# Side-chain edits in a minibinder against an anti-sigma factor antagonist

The target is an anti-sigma factor antagonist from Cyanophyceae.

Target sequence: MSVVVSTFQPMVIQPPETLDVSTAPVFQADLMAAIAASSADIWVDMAEVTSLDSAGLMALVTGLTRAQSLNREFYLCNVSSSARIVFELTQLDRIFAFKEESLPAKPLAA

Starting binder sequence: NELLKDAKKFVKIFETLVKNMKEKLEEYISEDDSSDKIKFLHDLISVYYEKLLDYENKLESMLSDDKEIKKVISKIKKFKKELRSIIKEARKNL

Here is the predicted structure of the unmutated complex.
């Protein structure tokens, strides 16, 4: 019996424009709920993110941790050059998988 | 147990990062005009420390003799010590 793969369409979640201490707790909760609600791989669409601090980064690491504990892929896509610098400064570019491809704009958390 | 699975993965992710973060901090300290980089790394490491502490407290509250739980707690304690040293070094240069 084949396991039914429900991941032909990835789960896409979009952080707010500023992903920082003021927004990270809500985003993290939404991300964790979305991961729990689906068996799909997770794609975080960073296209709108222009400001990112250590709390925002930790929300992303928390999602990565949960995805890995469930053996699901976790991708960051559409990461701006300014946001890329933040990942490089903190060495988090070494643990995240980045996709340069555009994703369908289908928010799963709506 | 989801808590144990998450804690194990968080610790494993951090094992990958800690040496790189220490080396990067030392690089930034030696650079001119790098205080923003040092502050950002300091803040991230501080949030990592707090998350490790949260996992440690939750795991210890289980009062379990499970060897895997004890192994993860031991790793967390070791990383917390290493992170405290890195945080102190970063603060000296802020």
């Amino acid at each position: 019996m084949s396991v039914v793969v429900s991941t032909f369409q990835p789960m896409v979640i979009q952080p707010p424009e500023t992903l920082d201490v003021s927004t990270a707790p809500v985003f993290q909760a939404d991300l964790m709920a979305a991961i729990a609600a689906s068996s799909a791989d997770i794609w975080v669409d960073m296209a709108e993110v222009t400001s990112l601090d250590s709390a925002g980064l930790m929300a992303l690491v928390t999602g990565l941790t949960r995805a890995q504990s469930l053996n699901r892929e976790f991708y960051l896509c559409n990461v701006s050059s300014s946001a890329r610098i933040v990942f490089e400064l903190t060495q988090l570019d070494r643990i995240f998988a980045f996709k340069e491809e555009s994703l369908p704009a289908k928010p799963l958390a709506a | 147990n989801e808590l144990l699975k998450d804690a194990k993965k968080f610790v494993k992710i951090f094992e990958t990062l800690v040496k790189n973060m220490k080396e990067k901090l030392e690089e930034y300290i030696s650079e001119d005009d790098s205080s923003d980089k040092i502050k950002f790394l300091h803040d991230l490491i501080s949030v990592y420390y707090e998350k490790l502490l949260d996992y440690e407290n939750k795991l210890e509250s289980m009062l379990s003799d499970d060897k895997e739980i004890k192994k993860v707690i031991s790793k967390i304690k070791k990383f917390k010590k290493e992170l405290r040293s890195i945080i102190k070094e970063a603060r000296k240069n802020l």

All structures and binding outcomes here are computed predictions, not measurements.

## p.Lys24Leu and p.Tyr55Phe

Upon p.Lys24Leu and p.Tyr55Phe, the complex is predicted to form far less readily. In the starting binder, Lys24 on helix 1 rests against target Gln91, while Tyr55 on helix 2 only grazes target Thr65. The edits remove a charge and a hydroxyl, but the variant has no reliable modelled placement to show which loss matters. The starting design stays.

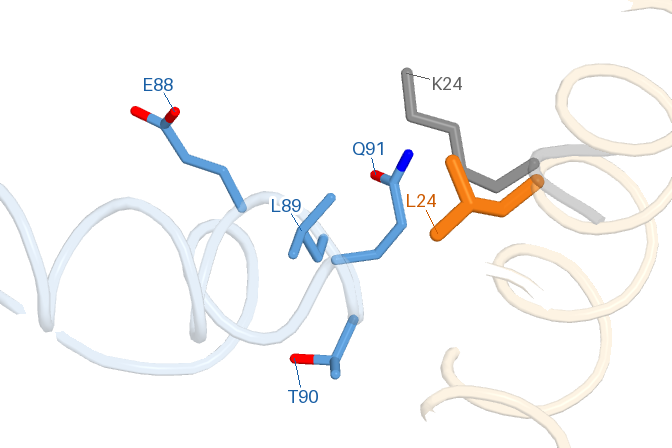
Binder p.Lys24Leu (old side chain gray, new orange) beside target Glu88, Leu89, Thr90 and Gln91 (blue). The close-ups each come from a single predicted structure, whose polar contacts are dashed; a bond that most other predictions lack is treated as absent in the text.

## p.Lys9Ala

The binder carrying p.Lys9Ala is predicted to match the starting design in binding. Lys9, on helix 1, lies against target Thr65, Gln68 and Ser69, and alanine keeps all but Gln68. Elsewhere, binder Glu2 gains a salt bridge to target Arg66, and binder Ile13 loses target Ile95. The long side chain appears dispensable, but the edit is not kept.

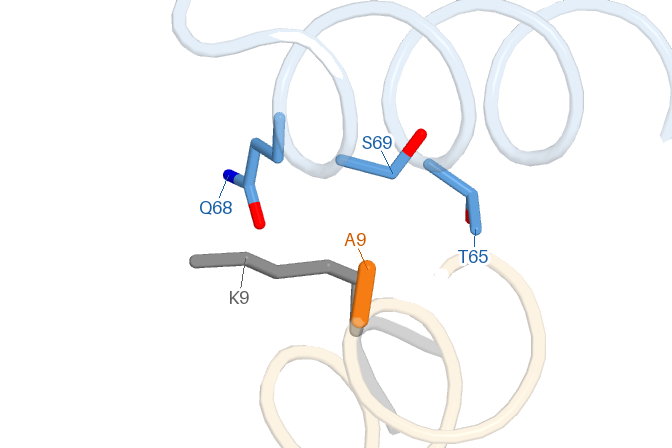
Binder p.Lys9Ala with target Thr65, Gln68 and Ser69.

## p.Asp6Glu and p.Asp43Pro

With p.Asp6Glu and p.Asp43Pro, the binder is expected to grip the target far worse. On helix 1, Glu6 preserves aspartate's salt bridge to target Arg66 but loses its hydrogen bond to target Ser69. Binder position 43 skims target Ser54 either way, although proline, lacking an amide hydrogen, may distort helix 2. Packing against target Val61, Leu89 and Ile95 also thins. Neither edit is retained.

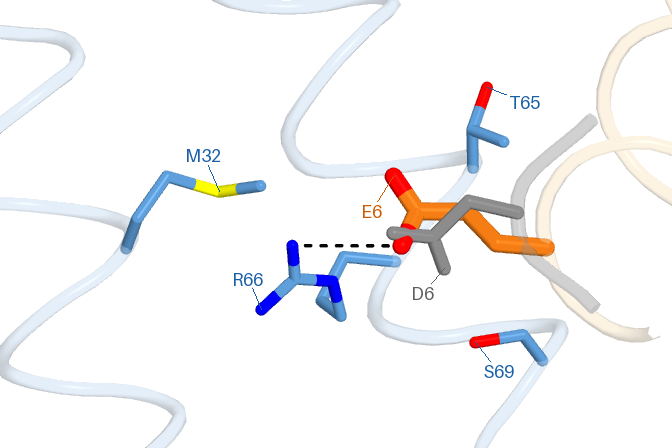
Binder p.Asp6Glu near target Thr65, Arg66 and Ser69.

## p.Lys24Glu and p.Leu41Ile

Upon p.Lys24Glu and p.Leu41Ile, the modelled complex forms far less readily. Glu24 keeps lysine's contact with target Gln91 and adds a hydrogen bond, while Ile41, on helix 2, loses leucine's faint touch on target Thr90. Binder Ile13, Leu44 and Tyr48 part from target Ile95, Leu92 and Val61, respectively. Added hydrogen bonding apparently cannot repay the lost nonpolar packing, and both edits are dropped.

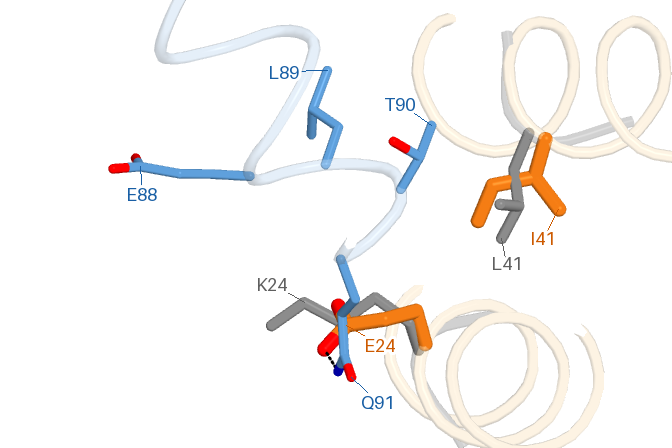
Binder p.Lys24Glu and p.Leu41Ile beside target Leu89, Thr90 and Gln91.

## p.Asn20Ala

The variant carrying p.Asn20Ala outperforms the starting design in predicted binding. Asn20, on helix 1, touches target Gln91, whereas alanine meets both Gln91 and Arg94. Binder Leu41 settles against target Thr90, though binder Leu17 and Tyr28 lose packing on target Leu92 and Leu89, respectively. A small, helix-favoring residue may let the surfaces fit more closely. This becomes the best design so far, and Ala20 is carried forward.

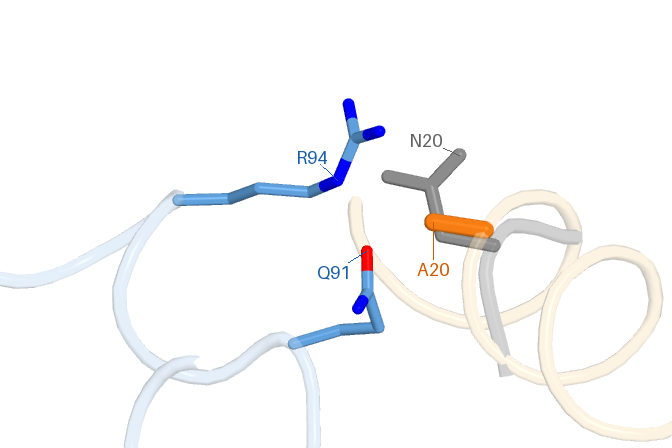
Binder p.Asn20Ala with target Gln91 and Arg94.

## p.Leu44Val

With p.Leu44Val, the predicted grip is about the same as that of the best design so far. Leu44, on helix 2, spans target Ser54, Leu57, Thr90 and Leu92, while the shorter valine reaches only Ser54 and Thr90. Binder Met21 picks up target Leu92, which may compensate. Leucine stays.

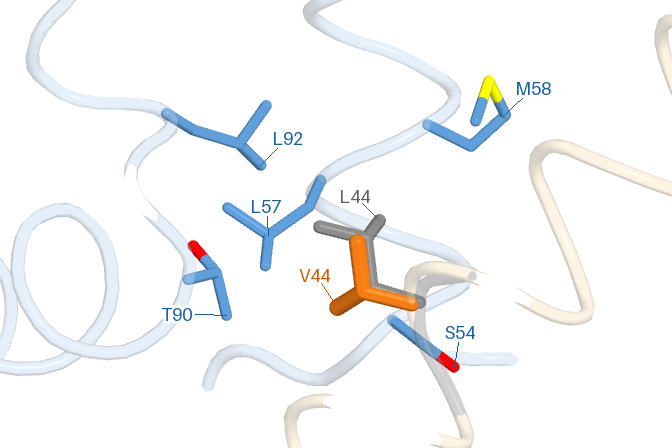
Binder p.Leu44Val among target Ser54, Leu57, Thr90 and Leu92.

## p.Asp6Glu and p.Lys9Phe

Upon p.Asp6Glu and p.Lys9Phe, the complex is expected to form less readily. Glu6 again holds target Arg66 but gives up the hydrogen bond to target Ser69. Phe9 meets target Gln68 and Ser69 just as lysine does, so its ring finds no nonpolar partner. Either edit could be responsible, and neither is kept.

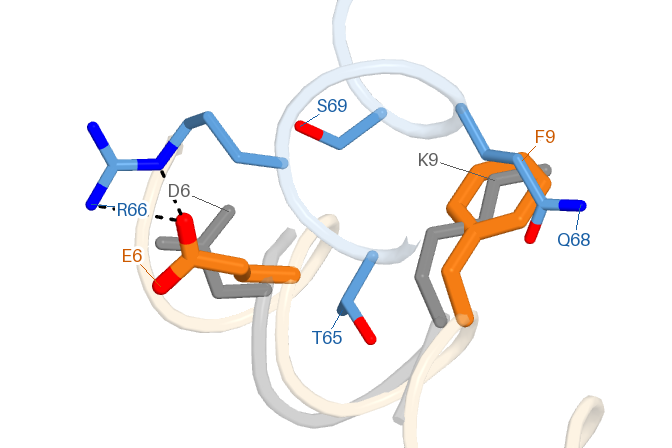
Binder p.Asp6Glu and p.Lys9Phe near target Arg66, Gln68 and Ser69.

## p.Val47Leu

The binder carrying p.Val47Leu matches the best design so far in computed binding. Val47, on helix 2, touches only target Met58, and leucine extends to target Ser54 and Ala55 as well. Binder Phe40 and Leu44 gain backbone hydrogen bonds to that serine. The extra contacts bring no clear benefit, and the variant is set aside.

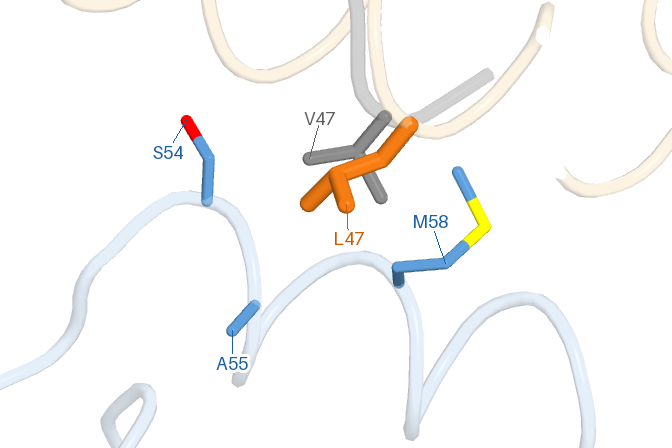
Binder p.Val47Leu with target Ser54, Ala55 and Met58.

## p.Phe10Leu and p.Val47Ser

With p.Phe10Leu and p.Val47Ser, the binder is predicted to grip worse. Phe10, on helix 1, covers target Met58 and Val61, whereas leucine merely brushes target Val61 and Thr65. Ser47 still touches target Met58 but offers it a polar group. Both edits plausibly leave this hydrophobic patch less well covered, and both are discarded.

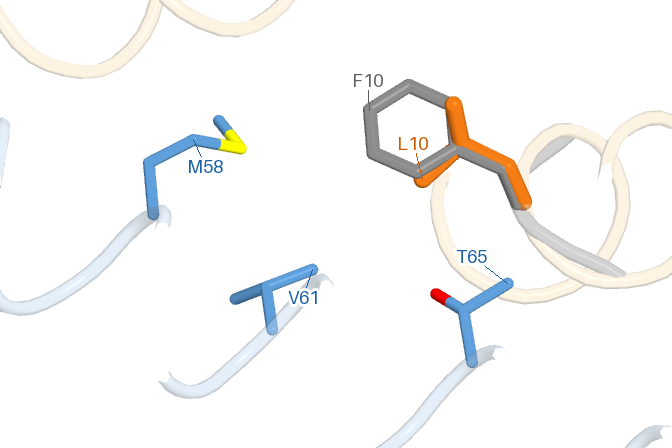
Binder p.Phe10Leu beside target Met58, Val61 and Thr65.

## p.Leu41Trp and p.Leu44Lys

Upon p.Leu41Trp and p.Leu44Lys, the complex is computed to form far less readily. Both original leucines contact target Thr90, and Leu44 also reaches target Ser54, Leu57 and Leu92. A bulky ring might crowd this area, and a charge would be costly to bury, but the variant's position is too uncertain to tell. The leucines remain.

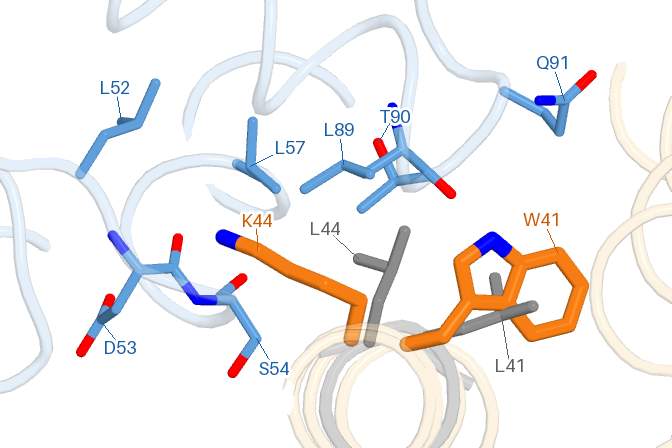
Binder p.Leu41Trp and p.Leu44Lys, overlaid on the earlier design's pose, near target Ser54, Leu57, Leu89 and Thr90.

## p.Phe10Gln

The variant carrying p.Phe10Gln falls far short of the best design so far in predicted binding. Glutamine hydrogen-bonds to target Thr65 but abandons the ring's contacts with target Met58 and Val61. Binder Tyr48 also loses that valine, and binder Ile13 loses target Gln68 and Ile95. This single edit suggests that the ring anchors the surrounding packing, and Phe10 stays.

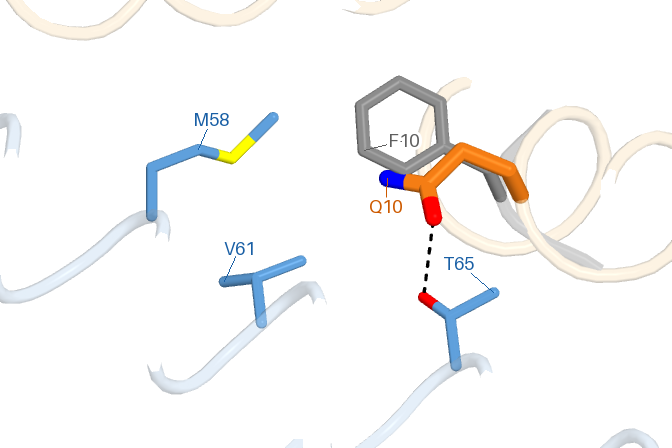
Binder p.Phe10Gln with target Met58, Val61 and Thr65.

## p.Lys24Tyr and p.Lys37Glu

With p.Lys24Tyr and p.Lys37Glu, the modelled grip is far worse. Lys24 ordinarily meets target Gln91, and Lys37, on helix 2, meets target Leu89. Making the binder more negative near target Glu88 could be unfavorable, though no dependable arrangement of the variant emerges to support this. Both lysines are kept.

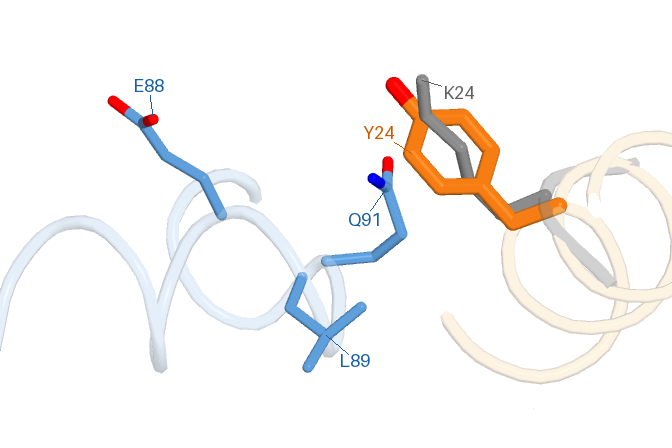
Binder p.Lys24Tyr near target Glu88, Leu89 and Gln91.

## p.Phe10Ala and p.Leu17Phe

Upon p.Phe10Ala and p.Leu17Phe, the complex is predicted to form far less readily. Alanine removes the ring covering target Met58 and Val61, while Phe17 enlarges a helix 1 side chain that lies against target Arg94 and Ile95. Losing Phe10 may be enough to explain the drop, but the new contacts cannot be assigned with confidence. Neither edit is adopted.

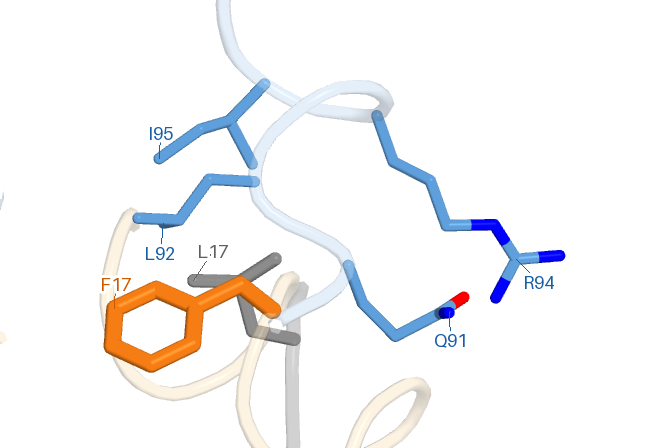
Binder p.Leu17Phe among target Gln91, Leu92, Arg94 and Ile95.

## p.Leu17Asp and p.Val47Met

The binder carrying p.Leu17Asp and p.Val47Met is expected to bind less well than the best design so far. Asp17 trades target Arg94 for Gln91 and sets a charge beside the nonpolar target Ile95. Met47 adds target Ser54 and Ala55 to valine's Met58 contact, as the tolerated leucine does. Aspartate is thus the likelier cause, though it is not tested alone. Both edits are dropped.

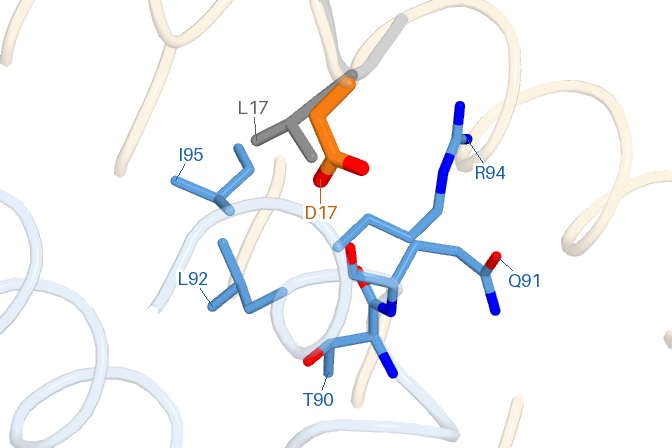
Binder p.Leu17Asp beside target Gln91, Arg94 and Ile95.

## p.Met21Gln

With p.Met21Gln, the binder is predicted to grip about the same. Met21, on helix 1, makes only glancing contact with target Thr90, Gln91 and Leu92. Glutamine hydrogen-bonds to the Thr90 backbone and leans on Gln91, while binder Tyr48 loses target Val61. Gain and loss may cancel, and methionine stays.

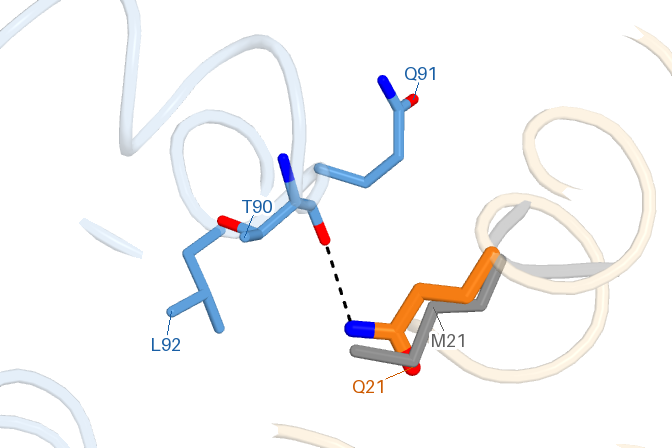
Binder p.Met21Gln with target Thr90, Gln91 and Leu92.

## p.Glu2Gln and p.Val47Leu

Upon p.Glu2Gln and p.Val47Leu, the modelled complex forms more readily. At the start of helix 1, Gln2 replaces a salt bridge to target Arg66 with packing on that residue and a hydrogen bond to target Ser69. Leu47 again reaches beyond target Met58 to Ser54 and Ala55, and the backbone hydrogen bonds to Ser54 return. Since p.Val47Leu alone is neutral, Gln2 probably contributes, either independently or together with leucine. Both edits join Ala20 in the best design so far.

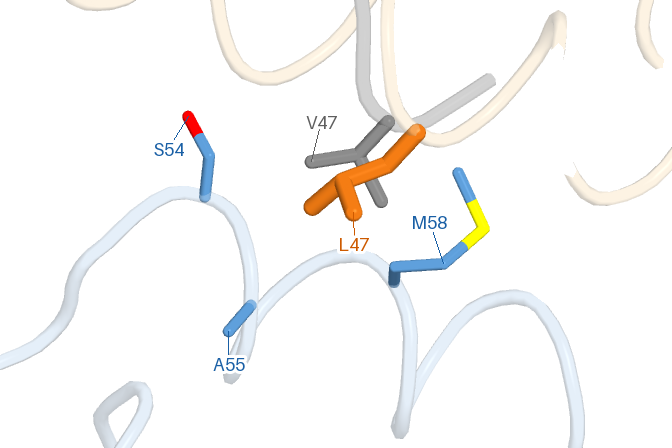
Binder p.Val47Leu beside target Ser54, Ala55 and Met58.

## p.Lys9Leu

The variant carrying p.Lys9Leu underperforms the best design so far in predicted binding. Leucine and lysine both touch target Gln68 and Ser69, so the contacts do not explain the decline. This polar edge may tolerate a small alanine yet disfavor larger hydrophobic groups. Lys9 remains.

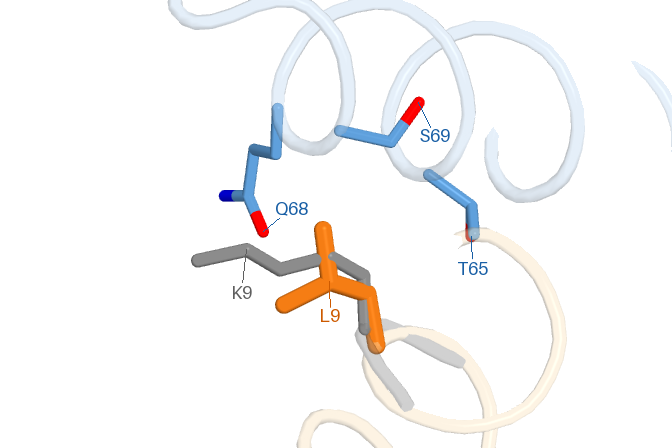
Binder p.Lys9Leu near target Thr65, Gln68 and Ser69.

## The final design and what the target wants

The best design overall carries p.Glu2Gln, p.Asn20Ala and p.Val47Leu. It has a confidently modelled interface and is predicted to bind far better than the starting design.

Final binder sequence: NQLLKDAKKFVKIFETLVKAMKEKLEEYISEDDSSDKIKFLHDLISLYYEKLLDYENKLESMLSDDKEIKKVISKIKKFKKELRSIIKEARKNL

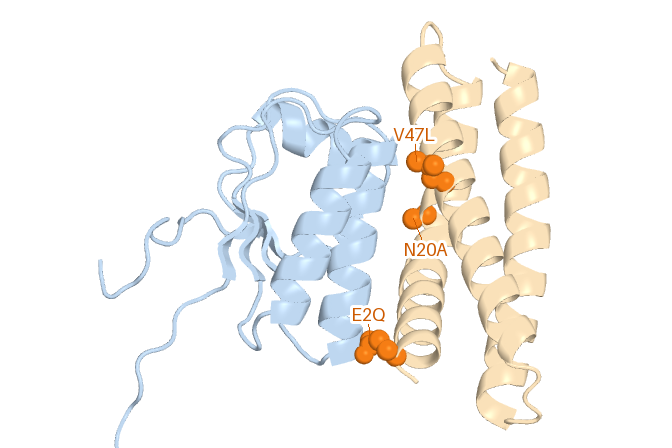
The final complex, with the target pale blue, the binder pale orange and the side chains changed from the start as orange spheres.

The predictions favor a hydrophobic face shared between two helices. Binder Phe10 and Tyr48 cover target Met58 and Val61, while binder Ile13 and Leu17 meet target Ile95. Binder Phe40, Leu41, Leu44 and Leu47 line the surface around target Ser54 and Thr90. The case for an aromatic ring at binder position 10 is the clearest, whereas positions 44 and 47 accept either valine or leucine.

Around this face, the predictions favor a small alanine at binder position 20, opposite target Gln91 and Arg94, and polar Gln2 and Asp6, opposite target Arg66 and Ser69. They disfavor a smaller or polar residue at binder position 10 and a large hydrophobic one at 9. On the weaker evidence of paired edits, they also argue against replacing binder Lys24, lengthening Asp6, placing charges at 17 or 44, or putting proline in helix 2.